Recognition of a STAS-like domain by a helical minibinder

A surface that mixes carboxylates, small polar residues and exposed aromatic rings poses a problem of compensation: a binder must make up for the water it strips from polar groups while fitting against the nonpolar ones. The site considered here belongs to the STAS-like domain-containing protein of Phenylobacterium glaciei, and its partner is a minibinder of 63 residues. Every structure and binding effect described here is computed, not measured.

Target sequence: MTLAAQMARTVTIDIAKDFSAEPFGRYAAHGPASGEVFRARLERYIRDGSHVLVDIDGVTGLSSSFLDEAFAGLVRHGVLSAADFWNVISIKSERDPSYIDDVEVYVSEAAPN

Starting binder: MTQEERQAKRLSKYKDVFEKHPELVKKFIKKLIDELIEKEGQPDFDVSDVFLYVLSKIKKAEQ

Modelled complex:
């Protein structure tokens, strides 16, 4: 797949604008802006064959349980392998790049080995 | 740097919010914890996530 073709199939999600300005929690029981709810949205795009760029720069105070469930939950639920995760998902976190480090750890820990 | 150390560093950014609004922070922490307990009974949450969420929300409201 060429770079141009890959870019044409990329979906961008700005969490603050497209999902919630105040995401919180792991499970749907915690609320509609939880990691489980966001993961379900990611799953639909991934099944569609899309690459997904997730922009988290619009939110602050982003919880560890949200990130773990939203992203590493994809690996735990068999939607993506840990090896393919960063080939399909990209995260824009320029205000605090350490959130990307958090996600890498969670994805790594979700891998079966 | 561990995830716990990264989380602690994020929380330290809000030290001034807690110092300026200690009773408001305490009130919203209690409110959120009570809501989580009501929803789950024995909720599985990280206390540092609760603090980070509440402090960041109060900081946004100052702006």
């Amino acid at each position: 797949m060429t770079l141009a073709a890959q870019m044409a199939r990329t979906v961008t999600i700005d969490i603050a604008k497209d999902f919630s300005a105040e995401p919180f929690g792991r499970y749907a029981a915690h609320g509609p802006a939880s990691g489980e709810v966001f993961r379900a949205r990611l799953e639909r795009y991934i099944r569609d064959g899309s690459h997904v760029l997730v922009d988290i720069d619009g939110v602050t105070g982003l919880s560890s349980s949200f990130l773990d469930e939203a992203f590493a939950g994809l690996v735990r639920h068999g939607v993506l392998s840990a090896a393919d995760f960063w080939n399909v998902i990209s995260i824009k976190s320029e205000r605090d790049p350490s959130y990307i480090d958090d996600v890498e750890v969670y994805v790594s820990e979700a891998a079966p080995n | 740097m561990t995830q716990e150390e990264r989380q602690a560093k994020r929380l330290s950014k809000y030290k001034d919010v807690f110092e300026k609004h200690p009773e408001l922070v305490k009130k919203f922490i209690k409110k959120l914890i009570d809501e989580l307990i009501e929803k789950e009974g024995q909720p599985d949450f990280d206390v540092s996530d609760v603090f980070l969420y509440v402090l960041s929300k109060i900081k946004k409201a100052e702006q």

In the starting model, the binder's first helix faces an acidic stretch around target Asp96 and Asp102. Its second helix meets target Phe24 and His30, and its third lies along target Thr60 to Ser65, also reaching Glu22 and Phe24.

Trial 1. Ser56→Asn is a predicted gain for binding over the starting design. In the third helix, serine rests against target Thr60, whereas the longer amide reaches target Glu22. Elsewhere, binder Tyr14 meets Thr60, binder Phe45 meets target Phe24 and His30, and binder Asp49 stops hydrogen bonding to target Ser64, so the benefit may be distributed. Asn56 is carried forward.

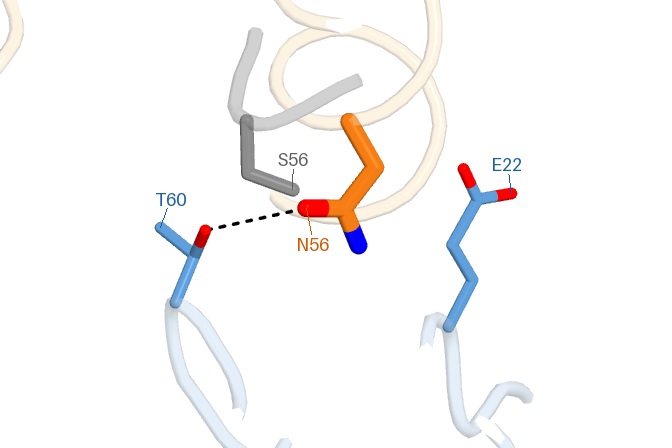
Ser56→Asn beside target Glu22 and Thr60, with the old side chain gray, the new one orange and target residues blue. Dashes in these pictures mark polar contacts in a single prediction; only those that persist from model to model count as bonds in the text.

Trial 2. Once Arg10→Thr is made, the predicted interaction is severely undermined. From the first helix, arginine forms salt bridges with target Asp96 and Asp102, hydrogen bonds to Ser98 and lies against Tyr99. Short, neutral threonine finds no lasting partner, and the binder shifts on the site.

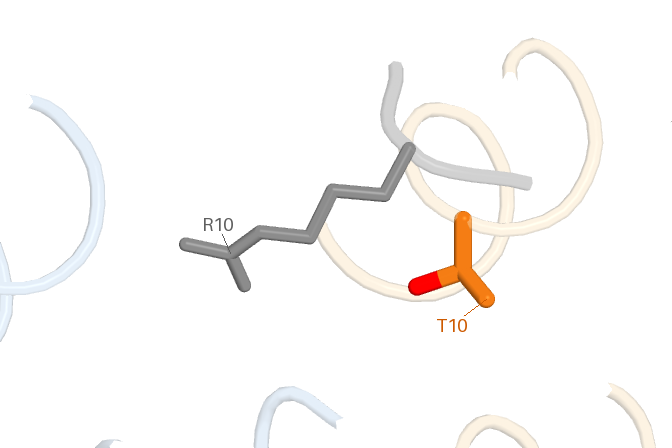
Arg10→Thr, with no target residue near enough to be drawn.

Trial 3. Built into the best design so far, Arg10→Met loosens predicted binding. Methionine offers a long, flexible chain without the guanidinium, and only grazes target Leu62 and Ser63 in a shifted complex. New salt bridges from binder Lys9 and Lys13 to the target aspartates apparently cannot replace the arginine network.

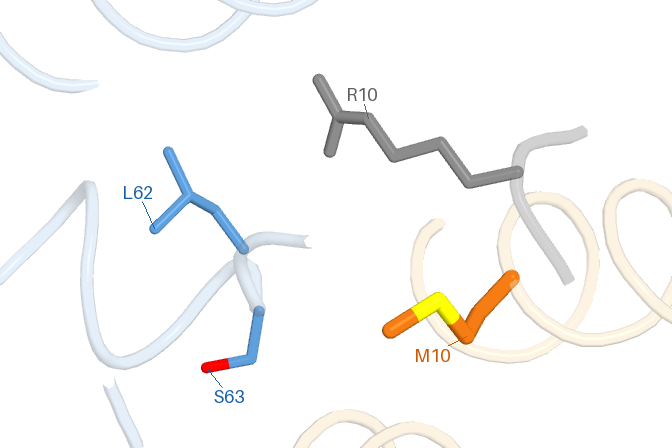
Arg10→Met with target Leu62 and Ser63.

Trial 4. Gln3→Ala + Val25→Leu + Phe45→Asp is expected to bind far more loosely than the best design so far. Beforehand, binder Gln3 touches target Tyr106, the loop residue Phe45 lies against target Phe24 and His30, and Val25 in the second helix has no steady target contact. The variant yields no reliable complex, and the loss cannot be assigned to one substitution.

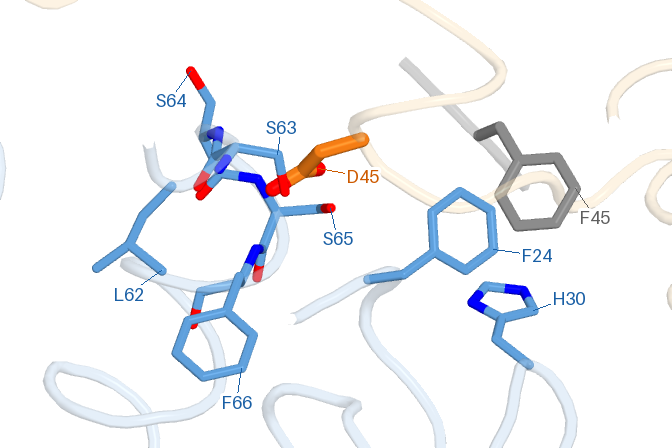
Phe45→Asp overlaid on the earlier complex, near target Phe24, His30 and Leu62 to Phe66.

Trial 5. Arg10→His is a computed loss for binding. The binder shifts, and the imidazole settles against target Ser63 and Ser64. Histidine is shorter than arginine and mostly uncharged at neutral pH, which probably leaves it unable to bridge target Asp96 and Asp102.

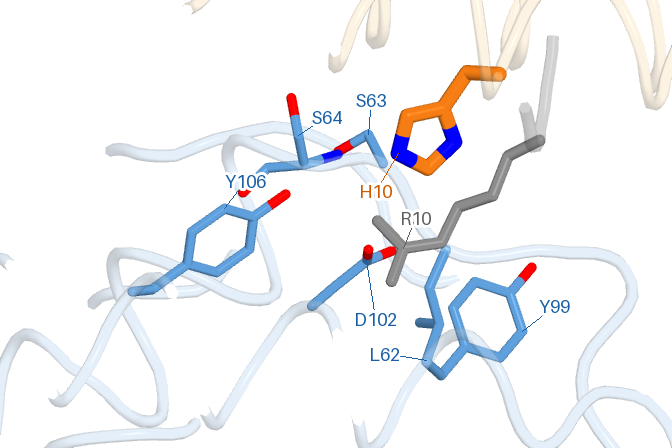
Arg10→His with target Leu62 to Ser64, Tyr99, Asp102 and Tyr106.

Trial 6. With Phe45→Ser in place, the modelled interaction is greatly weakened. Serine removes the ring that meets target Phe24 and His30, and the binder can no longer be placed with confidence. Phenylalanine may supply useful packing, support the binder's loop, or both. Its removal could also account for trial 4.

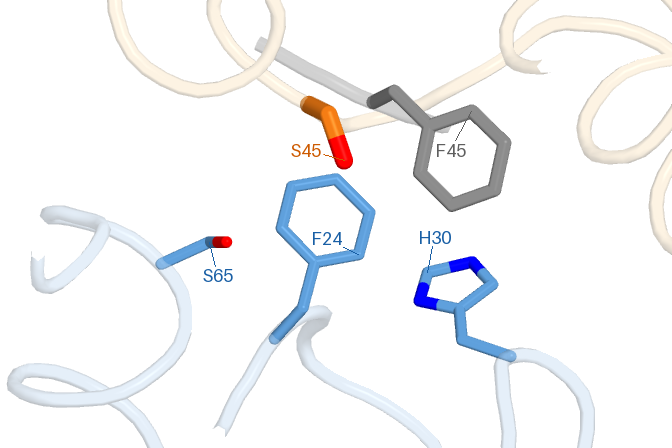
Phe45→Ser with target Phe24, His30 and Ser65.

Trial 7. Introduced into the first helix, Gln7→Ser loosens predicted binding. Glutamine hydrogen bonds to target Ser64, which serine scarcely reaches. Both side chains are polar, so length is the likely difference.

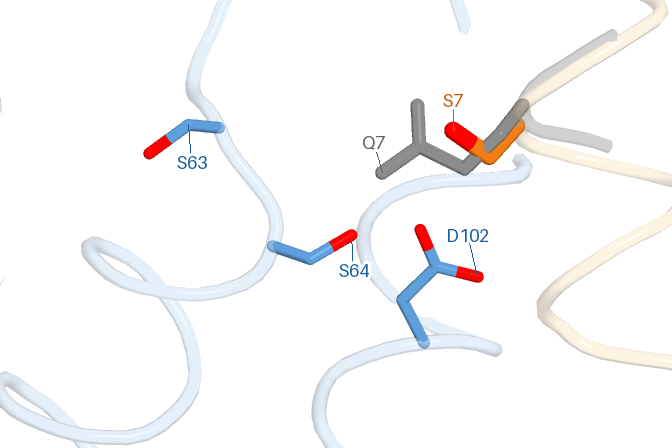
Gln7→Ser with target Ser63, Ser64 and Asp102.

Trial 8. Arg10→Asp is predicted to give a looser complex. Aspartate hydrogen bonds to target Ser64, but the salt bridges of Arg10 vanish, and the displaced binder brings its Arg6 near the like charge of target Arg26. A carboxylate presumably suits the acidic patch poorly, although neutral replacements also lose ground.

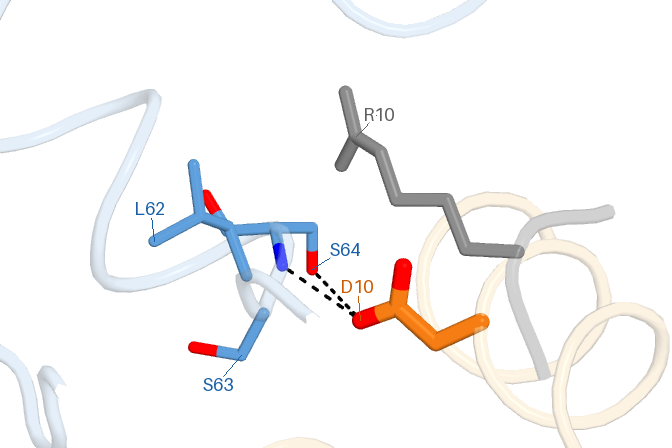
Arg10→Asp with target Leu62, Ser63 and Ser64.

Trial 9. Glu40→Tyr is of little consequence for predicted binding. In the best design so far, this glutamate of the second helix only brushes target Ala29 and His30. Tyrosine lies more fully against both, but the added contact brings no evident advantage and is not kept.

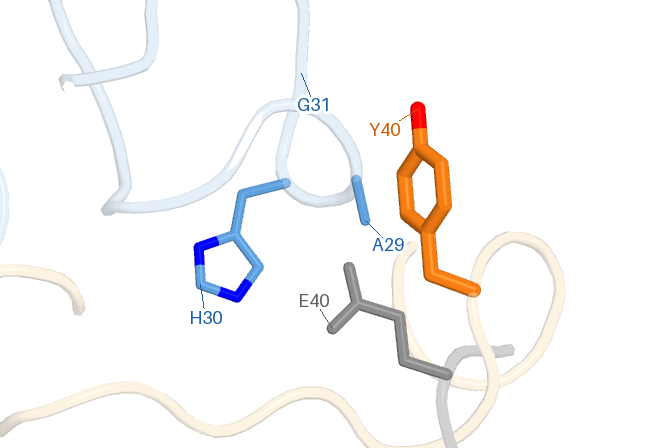
Glu40→Tyr with target Ala29, His30 and Gly31.

Trial 10. Once Asp49→Asn is made, the computed interaction is severely undermined. In the third helix, aspartate hydrogen bonds to the backbone of target Gly25 and to Ser63 and Ser65. With asparagine, no dependable arrangement emerges. The amide is similar in size but replaces an acceptor oxygen with a donor group, which may be mismatched here.

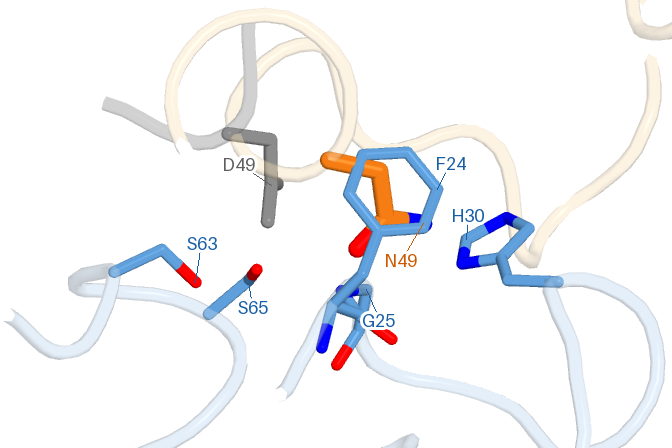
Asp49→Asn overlaid on the earlier complex, with target Phe24, Gly25, His30, Ser63 and Ser65.

Trial 11. Engineered into the best design so far, Glu40→Arg leaves predicted binding about the same. The marginal contact with target Ala29 and His30 lapses. Since acidic, aromatic and basic residues fare alike, position 40 appears to contribute little. Glutamate stays.

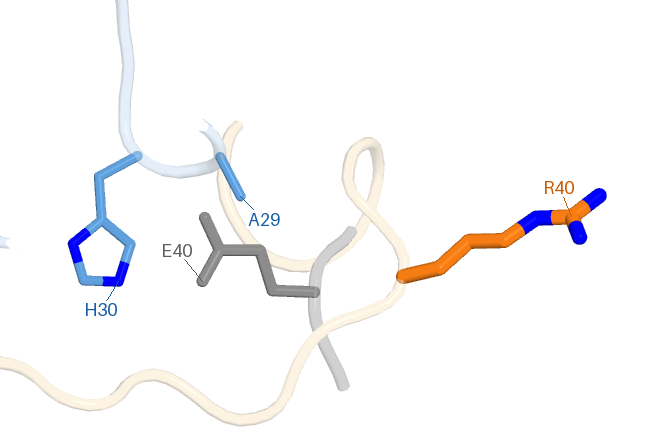
Glu40→Arg with target Ala29 and His30.

Trial 12. Tyr14→His is expected to bind more tightly than the best design so far. In the first helix, tyrosine rests on target Thr60, whereas the smaller ring only skims it, and binder Lys59 loses its hydrogen bond to the same threonine. These contacts do not explain the gain. His14 is carried forward with Asn56.

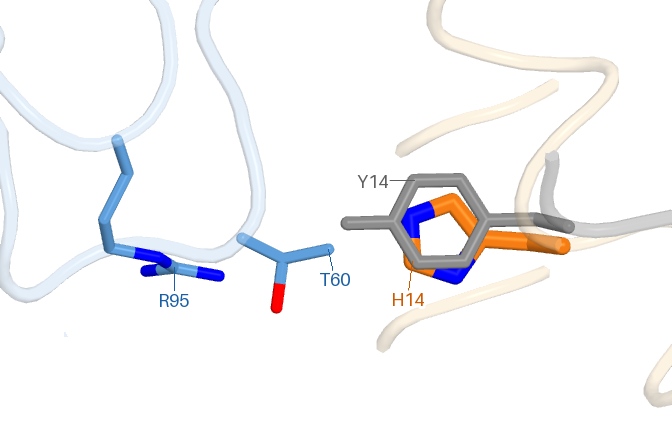
Tyr14→His with target Thr60 and Arg95.

Trial 13. Gln3→Ala + Arg10→Met + Leu32→Ile is a large predicted loss for binding. As the binder shifts, position 3 leaves target Val105 and Tyr106, and position 10 gives up its polar network. Ile32 in the second helix keeps leucine's contact with target Phe24. Earlier results implicate the missing arginine, though this trial does not isolate it.

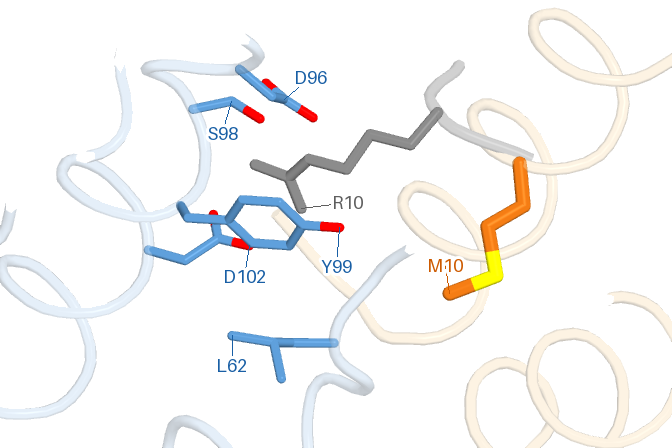
Arg10→Met with target Leu62, Asp96, Ser98, Tyr99 and Asp102.

Trial 14. After Tyr53→Trp, the modelled interaction is essentially preserved. Either ring extends from the third helix onto target Phe24, suggesting that tyrosine already offers enough aromatic surface. Binder Gln3 and Leu55 lose contact with target Val105 and Thr60, respectively, and tryptophan is not adopted.

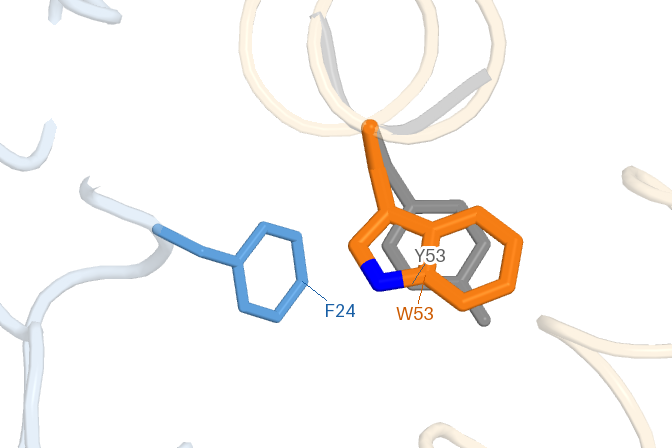
Tyr53→Trp with target Phe24.

Trial 15. Made alone in the design that now carries His14, Arg10→Met greatly loosens predicted binding. The salt bridges and hydrogen bonds give way to a glancing contact with target Leu62, and the binder shifts again. This substitution is therefore sufficient for a large loss like that of trial 13.

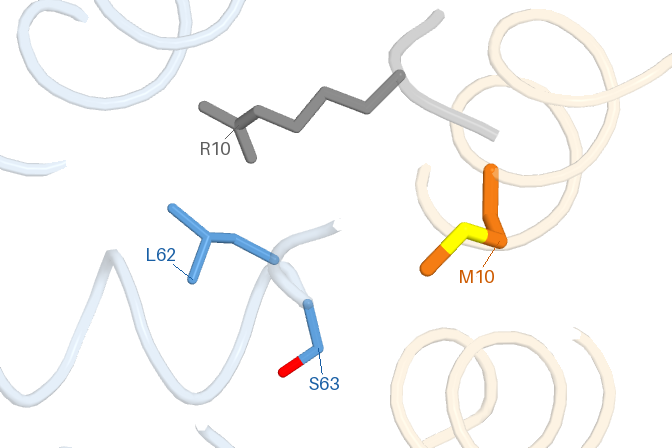
Arg10→Met beside target Leu62 and Ser63.

Trial 16. Asp49→Ala is predicted to give a tighter complex. Alanine exchanges the hydrogen bonds to target Gly25, Ser63 and Ser65 for packing against Phe24. Binder Leu36 now meets target His30 and binder Asp46 meets Ser65, while Phe45 leaves its target partners. A methyl group plausibly avoids both the cost of dehydrating a carboxylate and the mismatch proposed for asparagine. Ala49 is carried forward.

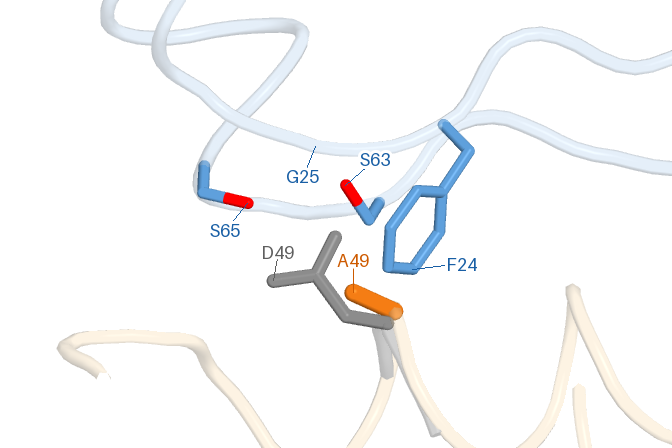
Asp49→Ala with target Phe24, Gly25, Ser63 and Ser65.

Trial 17. Gln3→Lys + Leu36→Gln + Leu55→Val is a computed gain for binding. Lysine keeps glutamine's contacts with target Asp102 and Tyr106, reaches Val105 and forms a salt bridge with Glu109. Binder Gln36 stays against target His30, while the shorter Val55 largely withdraws from target Thr60. The new charge pair is a plausible cause, but its effect is not isolated. All three substitutions are kept.

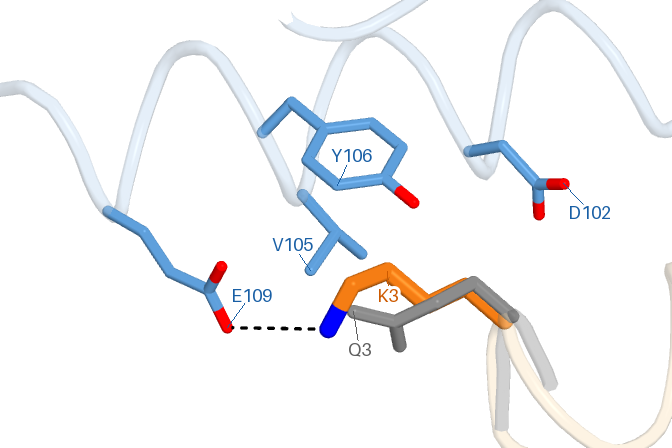
Gln3→Lys with target Asp102, Val105, Tyr106 and Glu109.

Trial 18. Once Asn56→Phe is made, the predicted interaction is weakened. By this stage asparagine both touches target Glu22 and hydrogen bonds to Thr60. Phenylalanine spreads over target Glu22, Pro23 and Thr60, but its broader contact apparently does not repay the lost hydrogen bond in these polar surroundings.

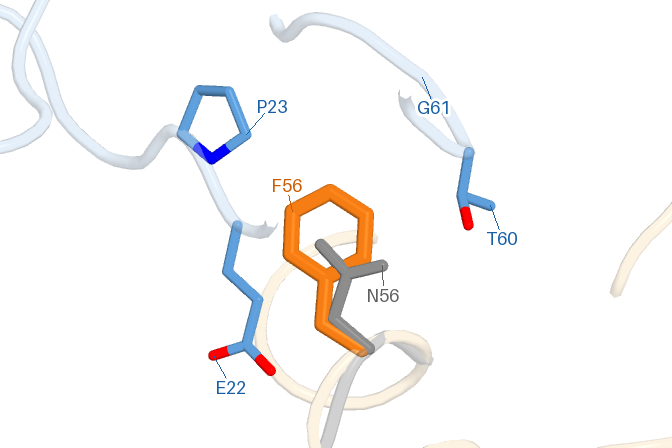
Asn56→Phe with target Glu22, Pro23, Thr60 and Gly61.

Trial 19. Placed in the third helix, Leu52→Arg sharply loosens predicted binding. Leucine fits against target Gly61, Leu62 and Ser63, whereas the arginine variant has no reliably modelled complex. A long, charged side chain is probably hard to accommodate against this loop, and leucine stays.

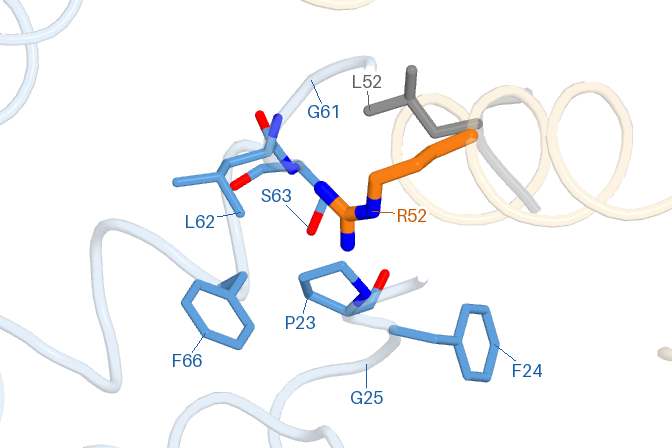
Leu52→Arg overlaid on the earlier complex, with target Pro23 to Gly25, Gly61 to Ser63 and Phe66.

The best design overall comes from trial 17 and carries Gln3→Lys + Tyr14→His + Leu36→Gln + Asp49→Ala + Leu55→Val + Ser56→Asn. Its interface is modelled with confidence, and it is predicted to bind far better than the starting design.

Final binder: MTKEERQAKRLSKHKDVFEKHPELVKKFIKKLIDEQIEKEGQPDFDVSAVFLYVVNKIKKAEQ

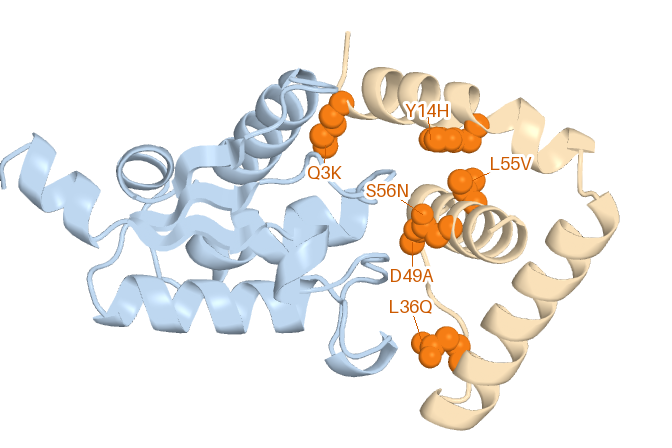
The final complex, with the target pale blue, the binder pale orange and side chains that differ from the start as orange spheres.

The predictions favor a binder that presents positive charge to the target's acidic stretch. Binder Arg10, bridging target Asp96 and Asp102, outperforms every replacement tried, and Arg6 and Lys3 extend the pairing to target Asp102 and Glu109. Near target Ser64 and Thr60, the models prefer polar side chains of suitable reach, namely binder Gln7 and Asn56, along with histidine over tyrosine at position 14.

Around target Phe24 and Gly61 to Ser63, they favor nonpolar packing from binder Leu32, a small Ala49, Leu52 and an aromatic ring at position 53. Binder Phe45 is prudent to keep, although it makes no steady target contact in the final model, while position 40 tolerates varied chemistry. The changes they disfavor are removal of Arg10, serine at 7 or 45, asparagine at 49, arginine at 52 and phenylalanine at 56.